# Shaping an antibody against SpoVG, swap by swap

An arginine on a target loop stood out in the starting model, held between the antibody's heavy and light chains. The target was the putative septation protein SpoVG, and the binder was an antibody Fv. All structures were modelled, and each verdict rests on a predicted interface, with no affinity measured.

Target sequence: MEITKIEIRPMQNEGNLKAFCSVIFDNVFIVHSVKVIEGRNGLFVAMPSRKENNGEFRDIAHPIDNSFRLSLEEQVLHRYQEEIGHSHNGLSAHIITEDVKI

Starting antibody: VH: QVQLVQSGAEVKKPGASVKVSCKASGYTFTDLYIHWVRQAPGQRLEWMGWINAEDGQTKYSQKFQGRVTITRDTSASTAYMELSSLRSEDTAVYYCAGSLTFEVSHATFAYWGQGTLVTVSS VL: DIQMTQSPSTLSASVGDRVTITCRASQSIIYRLAWYQQKPGKAPKLLIYDAIRLDSGVPSRFSGSGSGTEFTLTISSLQPDDFATYYCQQAEESPFTFGQGTKVEIK

Structure prediction before any mutation:
């Protein structure tokens, strides 16, 4: 199973929730409400969840394989950082001039 | 950095109640679940219950249902655990522990108080 | 309730040894497992969460593995600071239960 597209919707506020995401698998299946969250150990990815009758939250869609879980997180966080343009502010004036062609 | 500071040791007689406090600092209190976990001498850790510091919703282990009450005071950034009808078997160190209220598992205990020894003896 | 069983209960080791502690759950907890270190008179300290993730500030000689019902904590090269009792804990459903502990002692 491959992740074929990741859509990032960054949040504009200062809370711990940084983005909502949609993840498309094999170009045929989409999972909405994947989240990028700032936690105590840095950014992490939360799967969609719902509150159960006992007051606890349960993920409604999630990886069960550890290597896939890590790969999904790495890919979503990479796309998030591309979307917010983190490395863009480091461009020199010379590079900016050459970026006319993009 | 989150710190959880608990009230001091207590000595109680059987049948009495004890109320232990847990003051949080260094983080937004209302973003925490505060759990209570105890450890009797030589025994494993035992989860007693939690409170969502934002809305005051609680969940208790069935073992302690009817004897434990967990509350909080948001203005003081403090959670409380009261255990009633104490028995000698309730002699333990009582810990408060914190987890984040985000939409992932709320039961990974990232922050711990120093513990409060409660001794129940006749 | 989900029962957590650790093995061994006690382990004697020398500095530099590779140490492995096993935790078994009575039913699947997927990956919702934490490992804690506890020294005498101190509160537990979180080492590993979600089975395989290292908590911030924890030395890289600690690692976790497993999923489902069987999990392992590994210390690749035991250091003097690592002589302690270790607990696994399931975070899948309440009551959130702990293993009985594994005491790691100096040989």
């Amino acid at each position: 199973m491959e992740i074929t597209k990741i859509e990032i919707r960054p949040m504009q506020n200062e809370g711990n929730l940084k983005a909502f995401c949609s993840v498309i698998f094999d170009n045929v299946f989409i999972v909405h409400s994947v989240k990028v969250i700032e936690g105590r150990n840095g950014l992490f990815v939360a799967m969609p969840s719902r509150k159960e009758n006992n007051g606890e939250f349960r993920d409604i869609a999630h990886p069960i394989d550890n290597s896939f879980r890590l790969s999904l997180e790495e890919q979503v966080l990479h796309r998030y950082q591309e979307e917010i343009g983190h490395s863009h502010n480091g461009l020199s004036a010379h590079i900016i001039t050459e970026d006319v062609k993009i | 950095q989150v710190q959880l500071v608990q009230s001091g040791a207590e000595v109680k007689k059987p049948g009495a109640s004890v109320k232990v406090s847990c003051k949080a600092s260094g983080y937004t209190f209302t973003d925490l679940y505060i759990h209570w976990v105890r450890q009797a001498p030589g025994q494993r850790l035992e989860w007693m219950g939690w409170i969502n510091a934002e809305d005051g919703q609680t969940k208790y282990s069935q073992k302690f249902q009817g004897r434990v009450t967990i509350t909080r005071d948001t203005s003081a950034s403090t959670a409380y655990m009261e255990l009633s009808s104490l028995r000698s078997e309730d002699t333990a160190v009582y810990y408060c522990a914190g987890s984040l209220t985000f939409e992932v598992s709320h039961a990974t205990f990232a922050y711990w108080g120093q513990g409060t020894l409660v001794t129940v003896s006749s | 309730d989900i029962q957590m069983t650790q093995s061994p209960s006690t382990l004697s080791a020398s500095v530099g040894d590779r140490v492995t502690i096993t935790c078994r759950a009575s039913q699947s907890i997927i990956y919702r497992l934490a490992w804690y270190q506890q020294k005498p008179g101190k509160a537990p300290k979180l080492l590993i969460y979600d089975a395989i993730r290292l908590d911030s500030g924890v030395p890289s000689r600690f690692s976790g593995s497993g999923s489902g019902t069987e999990f392992t904590l590994t210390i690749s090269s035991l250091q003097p600071d690592d002589f302690a009792t270790y607990y696994c804990q399931q975070a899948e459903e309440s009551p959130f239960t702990f293993g009985q502990g594994t005491k790691v002692e100096i040989k």

Numbering runs sequentially along each chain and follows no antibody scheme. That arginine, target Arg40, lay against heavy Ala110 and Tyr111 and formed a salt bridge with light Asp55. The light chain also reached the target helix bearing Asn66, Arg69 and Leu70, and a strand bearing Glu56, Arg58 and Asp59. Each trial was built on the best design so far and compared with it.

## Trial 1: heavy valine 104 to proline

Proline scored about level with valine and was not kept. Both rested on target Phe44 and Ala46 from CDR-H3, suggesting that either compact hydrocarbon suited this nonpolar patch.

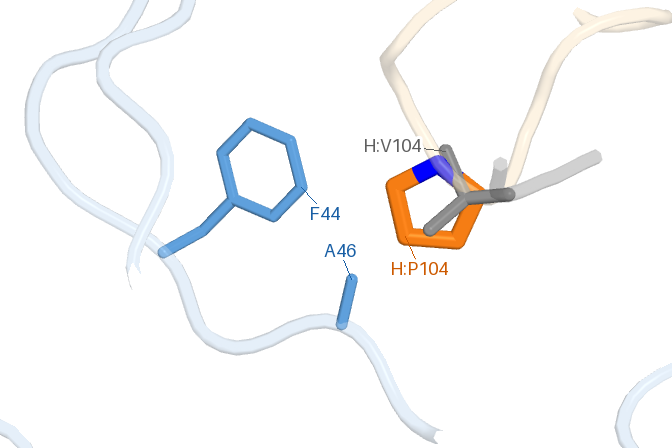
Heavy valine 104 to proline beside target Phe44 and Ala46, with the old side chain gray, the new one orange and target residues blue. The close-ups each come from a single predicted structure, whose polar contacts are dashed; the discussion ignores those that don't recur across predictions.

## Trial 2: heavy lysine 59 to tyrosine

The modelled interface improved, and tyrosine was carried forward. The CDR-H2 lysine had only grazed target Asn54 and Glu56. Tyrosine lay against Asn54, while heavy Trp50 gained contact with Glu56. A flat ring probably covered this loop better than a flexible, charged chain.

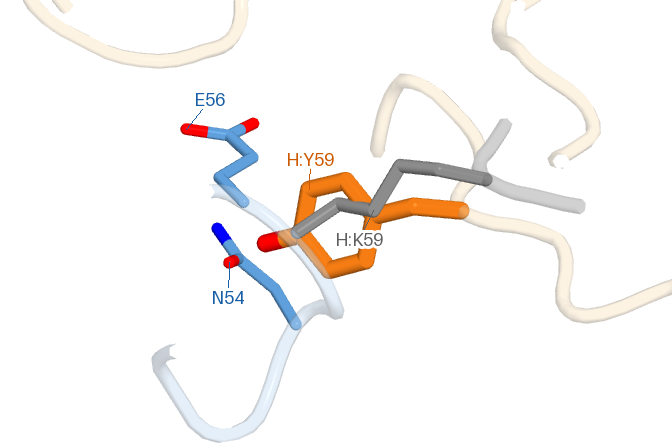
Heavy lysine 59 to tyrosine near target Asn54 and Glu56.

## Trial 3: heavy alanine 110 to glutamine

The calculation was indifferent to glutamine, so alanine stayed. Either CDR-H3 residue touched target Arg40, but the added amide found no hydrogen bond to the target, and neighboring heavy Tyr111 lost its own to Arg40.

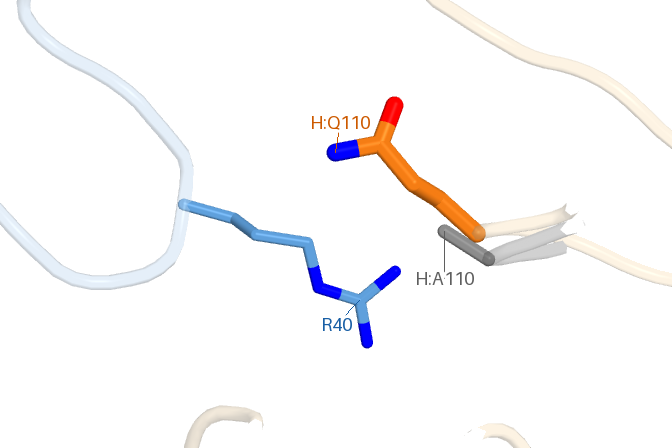
Heavy alanine 110 to glutamine beside target Arg40.

## Trial 4: light glutamate 92 to leucine

Leucine was favored by the calculation and joined the best design so far. The CDR-L3 glutamate had made a salt bridge and a backbone hydrogen bond with target Arg58; leucine simply leaned on it. Light Glu93 picked up a salt bridge to Arg58, and light Ser94 gained a backbone hydrogen bond to target Glu56. Arginine has a hydrocarbon stem and a charged tip, and apparently benefited from a partner for each.

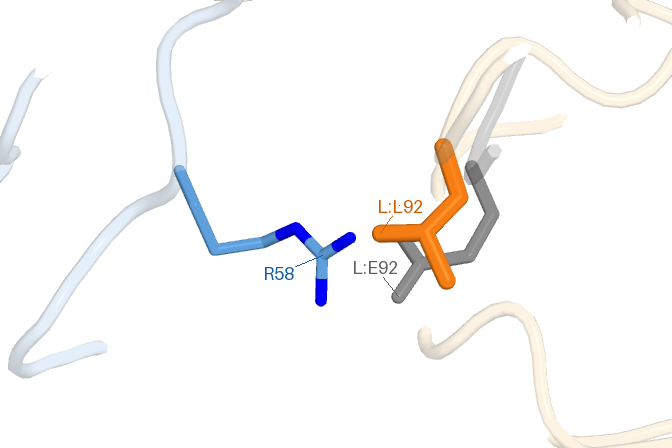
Light glutamate 92 to leucine beside target Arg58.

## Trial 5: light isoleucine 52 to serine

With serine the modelled interface deteriorated, and the swap was dropped. The CDR-L2 isoleucine had covered target Asn66, Arg69 and Leu70, whereas serine only hydrogen-bonded to Asn66. Other contacts vanished too, including light Gly66's backbone bond to Asn66. A small polar group seemed a poor substitute for nonpolar cover on this helix.

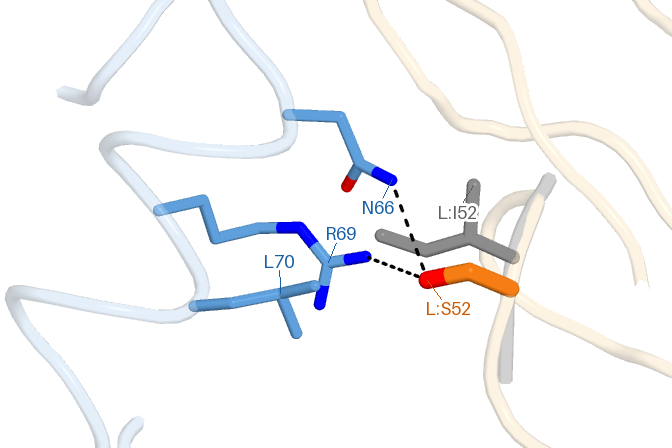
Light isoleucine 52 to serine against target Asn66, Arg69 and Leu70.

## Trial 6: heavy histidine 106 to threonine

Threonine left the prediction essentially unchanged and was set aside. The CDR-H3 histidine had rested on target Glu56, while threonine merely brushed target Phe57, so the ring's contact probably contributed little.

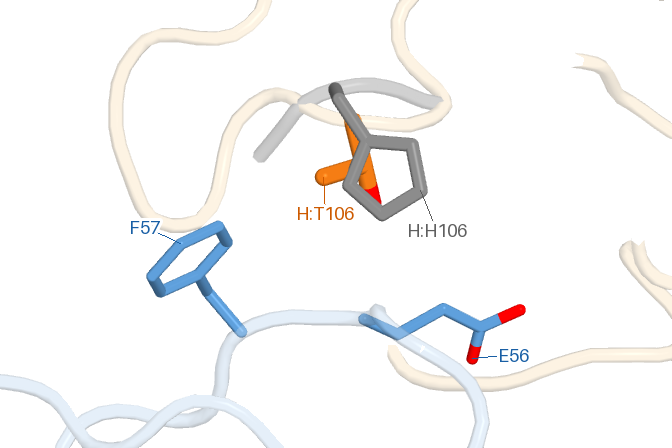
Heavy histidine 106 to threonine near target Glu56 and Phe57.

## Trial 7: heavy valine 104 to leucine

Leucine scored much like valine, which remained. In this model valine only skimmed target Ala46 and Asp59. The longer leucine settled onto target Phe44 and Ala46, but fuller contact brought no computed benefit.

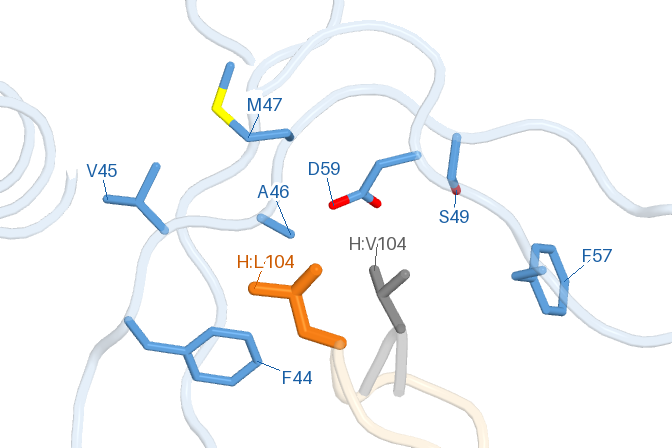
Heavy valine 104 to leucine near target Phe44, Ala46 and Asp59.

## Trial 8: light tyrosine 31 to glycine and light serine 94 to isoleucine

This pair scored far below the best design so far and was discarded. In CDR-L1, glycine gave up nearly all of tyrosine's contact with target Arg69. In CDR-L3, isoleucine kept the backbone bond to target Glu56 but replaced serine's side-chain hydrogen bond with nonpolar contact. Heavy Trp50 also lost its bond to Glu56. Either swap could have been responsible.

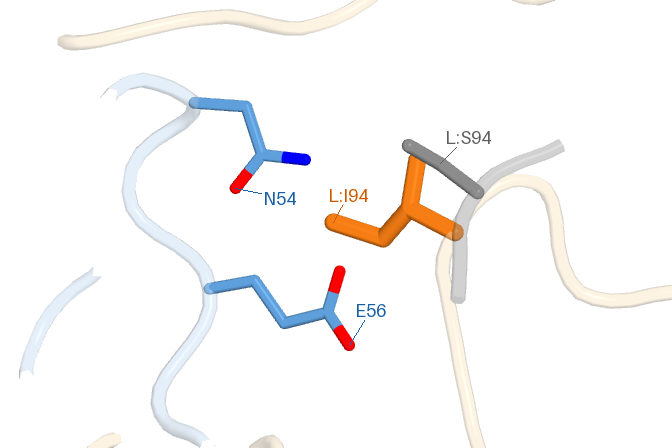
Light serine 94 to isoleucine near target Asn54 and Glu56.

## Trial 9: heavy tyrosine 111 to phenylalanine and light isoleucine 30 to phenylalanine

Together these swaps were computed to be favorable, and both were retained. Heavy Phe111 stayed against target Arg40 without tyrosine's hydrogen bond. Light Phe30, in CDR-L1, touched target His62 as isoleucine had. Aromatic rings can pair well with both arginine and histidine, but the contacts did not explain the gain or assign it to either swap.

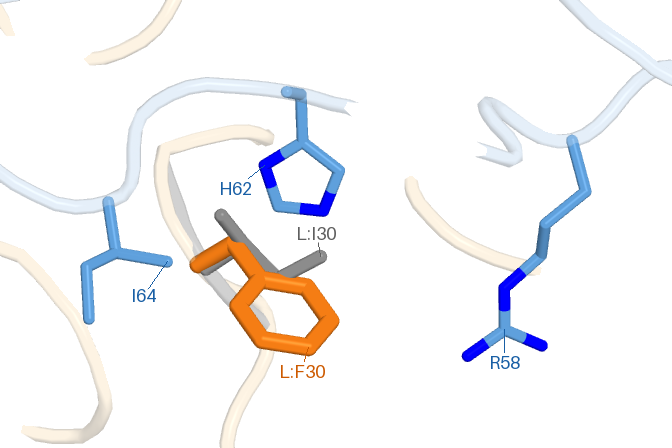
Light isoleucine 30 to phenylalanine near target Arg58, His62 and Ile64, with the old binder laid onto the new pose.

## Trial 10: light phenylalanine 30 to tyrosine and light isoleucine 52 to phenylalanine

The modelled interface deteriorated sharply, and neither swap survived. Light Tyr30 kept target His62 and added Ile64. Light Phe52 still met target Asn66 and Arg69 but missed Leu70, and light Leu92 came off target Arg58. The ring may have fitted the helix less well than branched isoleucine, though the paired swap left that uncertain.

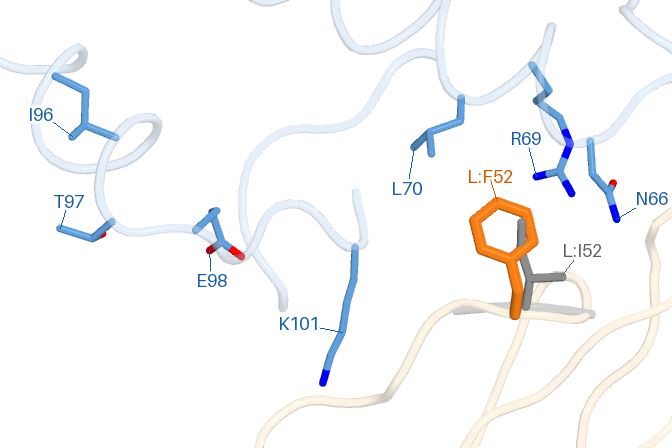
Light isoleucine 52 to phenylalanine near target Asn66, Arg69 and Leu70.

## Trial 11: heavy tyrosine 59 to phenylalanine

Removing the hydroxyl made no appreciable computed difference, and tyrosine stayed. Both rings lay against target Asn54, supporting the idea that the ring accounted for the earlier gain over lysine.

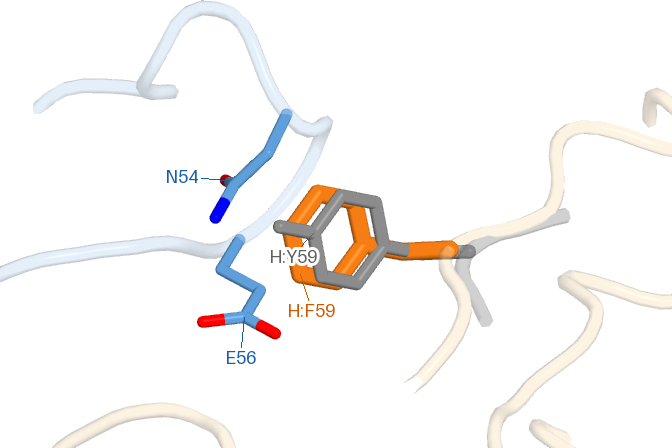
Heavy tyrosine 59 to phenylalanine near target Asn54 and Glu56.

## Trial 12: heavy phenylalanine 102 to histidine and light phenylalanine 30 to tyrosine

The calculation disfavored this combination, which was abandoned. In CDR-H3, histidine touched target Ile37 where phenylalanine had touched Asn16. Light Tyr30 stayed on target His62. Heavy Leu100 and Glu103 lost contact with target Arg40 and Phe44, respectively, hinting at a displaced loop. Both swaps added polarity, and their effects could not be separated.

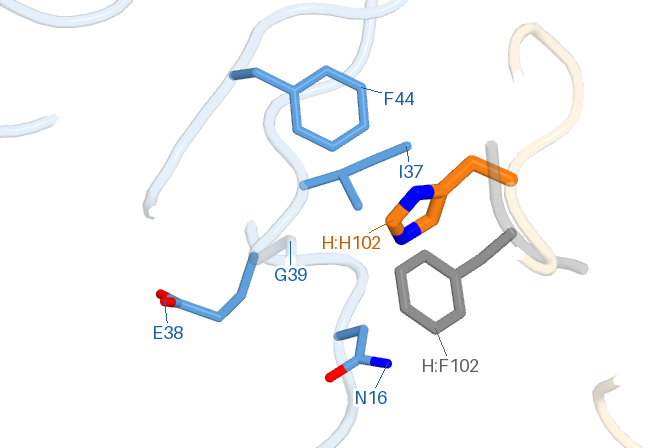
Heavy phenylalanine 102 to histidine near target Asn16, Ile37 and Phe44.

## Trial 13: heavy phenylalanine 102 to valine and light tyrosine 31 to leucine

These swaps scored on a par with the best design so far and were not adopted. Heavy Val102 kept target Asn16 and added Ile37. Light Leu31 lost tyrosine's hydrogen bond to target Asp59 but spread over Ile64, Asn66 and Arg69. Neither ring appeared essential when hydrocarbon replaced it, although opposing effects might have cancelled.

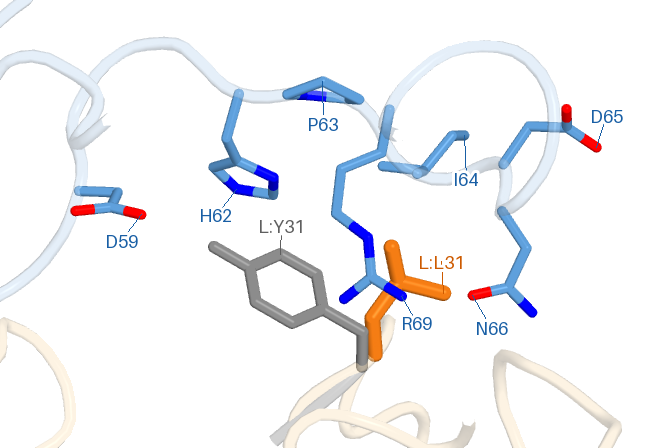
Light tyrosine 31 to leucine near target Asp59, Ile64, Asn66 and Arg69.

## Trial 14: light aspartate 55 to serine and light serine 56 to glutamate

The pair was computed to be unfavorable and was dropped. In CDR-L2, Ser55 lost aspartate's salt bridge to target Arg40 and hydrogen bond to target Asn41. Glu56 of the light chain touched Asn41 without serine's backbone bond, and light Tyr49 lost its bond to Asn41 too. Moving the negative charge along the chain apparently unravelled this polar network.

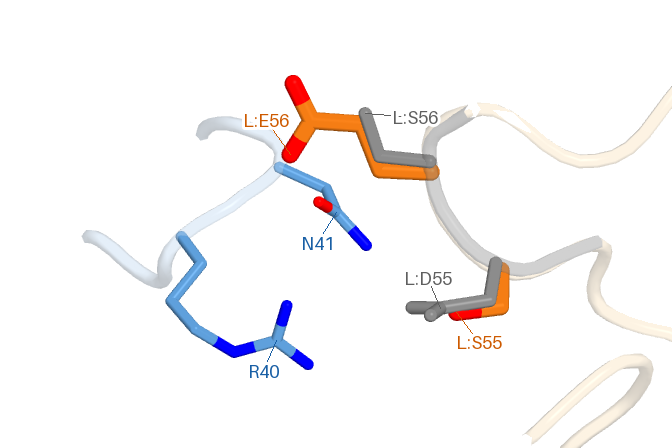
Light aspartate 55 to serine and serine 56 to glutamate beside target Arg40 and Asn41.

## Trial 15: heavy tyrosine 33 to valine and light serine 94 to asparagine

The result scored well below the best design so far, a large drop, and both swaps were discarded. The CDR-H1 tyrosine had only grazed target Gly55 and Phe57; valine made no lasting contact. Light Asn94 hydrogen-bonded to target Glu56 but lost the backbone bond, and heavy Trp50 came away from Glu56. That disruption may have mattered, though neither swap was isolated.

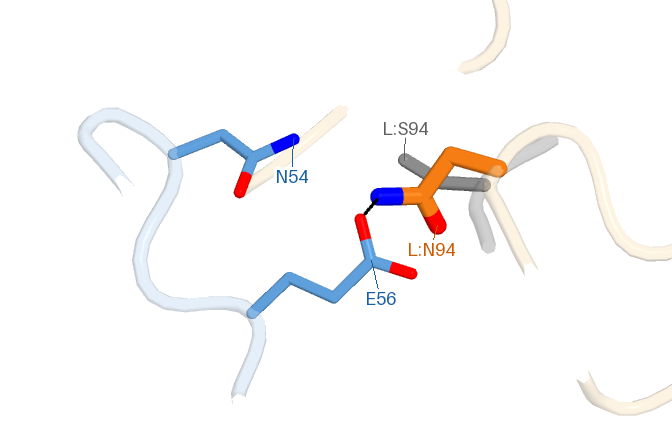
Light serine 94 to asparagine near target Asn54 and Glu56.

## Trial 16: light serine 94 to histidine

Histidine was disfavored by the calculation, so serine remained. The ring pressed against target Asn54 and Glu56 without serine's hydrogen bonds. Heavy Trp50 lost Glu56, and light Arg32 lost its salt bridge to target Asp59. Every larger residue tried here had cost Trp50 its hydrogen bond, suggesting room for only a small donor.

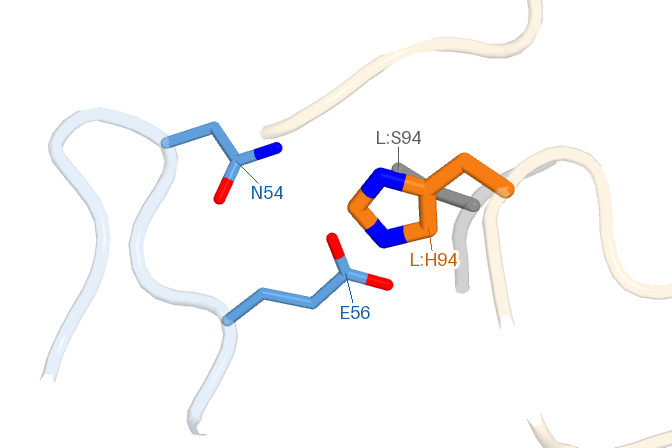
Light serine 94 to histidine near target Asn54 and Glu56.

## Trial 17: heavy alanine 110 to isoleucine and light aspartate 50 to glutamate

The modelled interface deteriorated, and the pair was set aside. Heavy Ile110 still touched target Arg40, while light Glu50, in CDR-L2, kept the backbone bond to target Arg69 and added a salt bridge. Heavy-chain contacts shifted, with some gained, but heavy Leu100 left Arg40 and light Arg32 lost target Asp59. Those losses may have outweighed the gains.

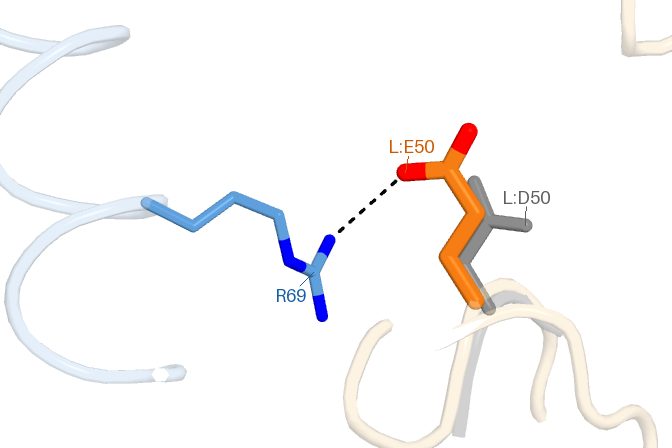
Light aspartate 50 to glutamate beside target Arg69.

## Trial 18: heavy valine 104 to alanine

Alanine scored about the same, and valine was kept. Contact shifted from target Ala46 to Phe57. As with proline and leucine, this position seemed tolerant of different nonpolar shapes.

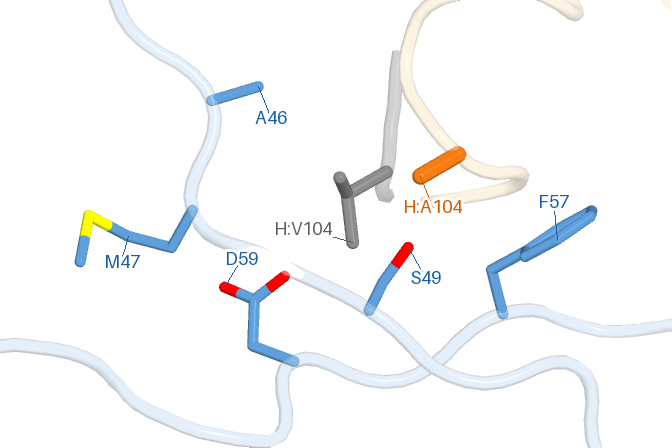
Heavy valine 104 to alanine near target Ala46 and Phe57.

## The final design

The best design overall carried heavy Tyr59 and Phe111 with light Phe30 and Leu92. It scored far above the start, and its interface was predicted with confidence.

Final antibody: VH: QVQLVQSGAEVKKPGASVKVSCKASGYTFTDLYIHWVRQAPGQRLEWMGWINAEDGQTYYSQKFQGRVTITRDTSASTAYMELSSLRSEDTAVYYCAGSLTFEVSHATFAFWGQGTLVTVSS VL: DIQMTQSPSTLSASVGDRVTITCRASQSIFYRLAWYQQKPGKAPKLLIYDAIRLDSGVPSRFSGSGSGTEFTLTISSLQPDDFATYYCQQALESPFTFGQGTKVEIK

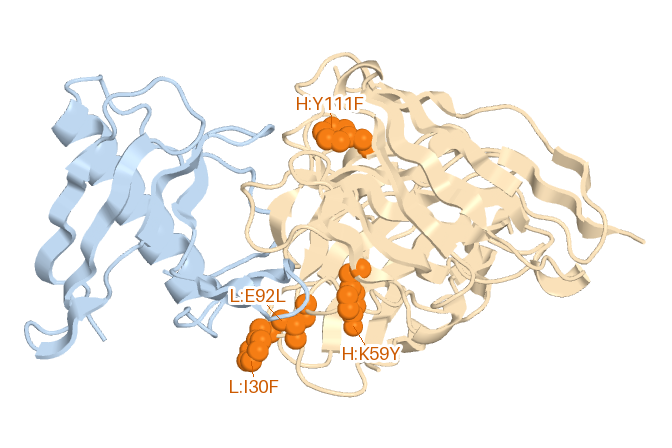
The final complex, with the target pale blue, the binder pale orange and side chains that differ from the start as orange spheres.

## What this target wants from a binder

The predictions favored an aromatic ring at heavy 59 against target Asn54, and a small hydrogen-bond donor at light 94 sharing target Glu56 with heavy Trp50. Target Arg58 was best served by nonpolar light Leu92 beside acidic light Glu93, and the helix around target Leu70 by branched, nonpolar light Ile52.

On evidence from paired swaps, the calculations also preferred phenylalanines at light 30 and heavy 111, facing target His62 and Arg40, and light Asp55 and Ser56 for the polar network at target Arg40 and Asn41. Substantial nonpolar side chains appeared adequate at light 31 and heavy 102, while heavy 104 and 106 tolerated the swaps tried.

The predictions argued against enlarging light 94, making light 52 small and polar, or shifting the acid away from light 55. A new salt bridge was no guarantee of a computed gain when neighboring contacts were lost.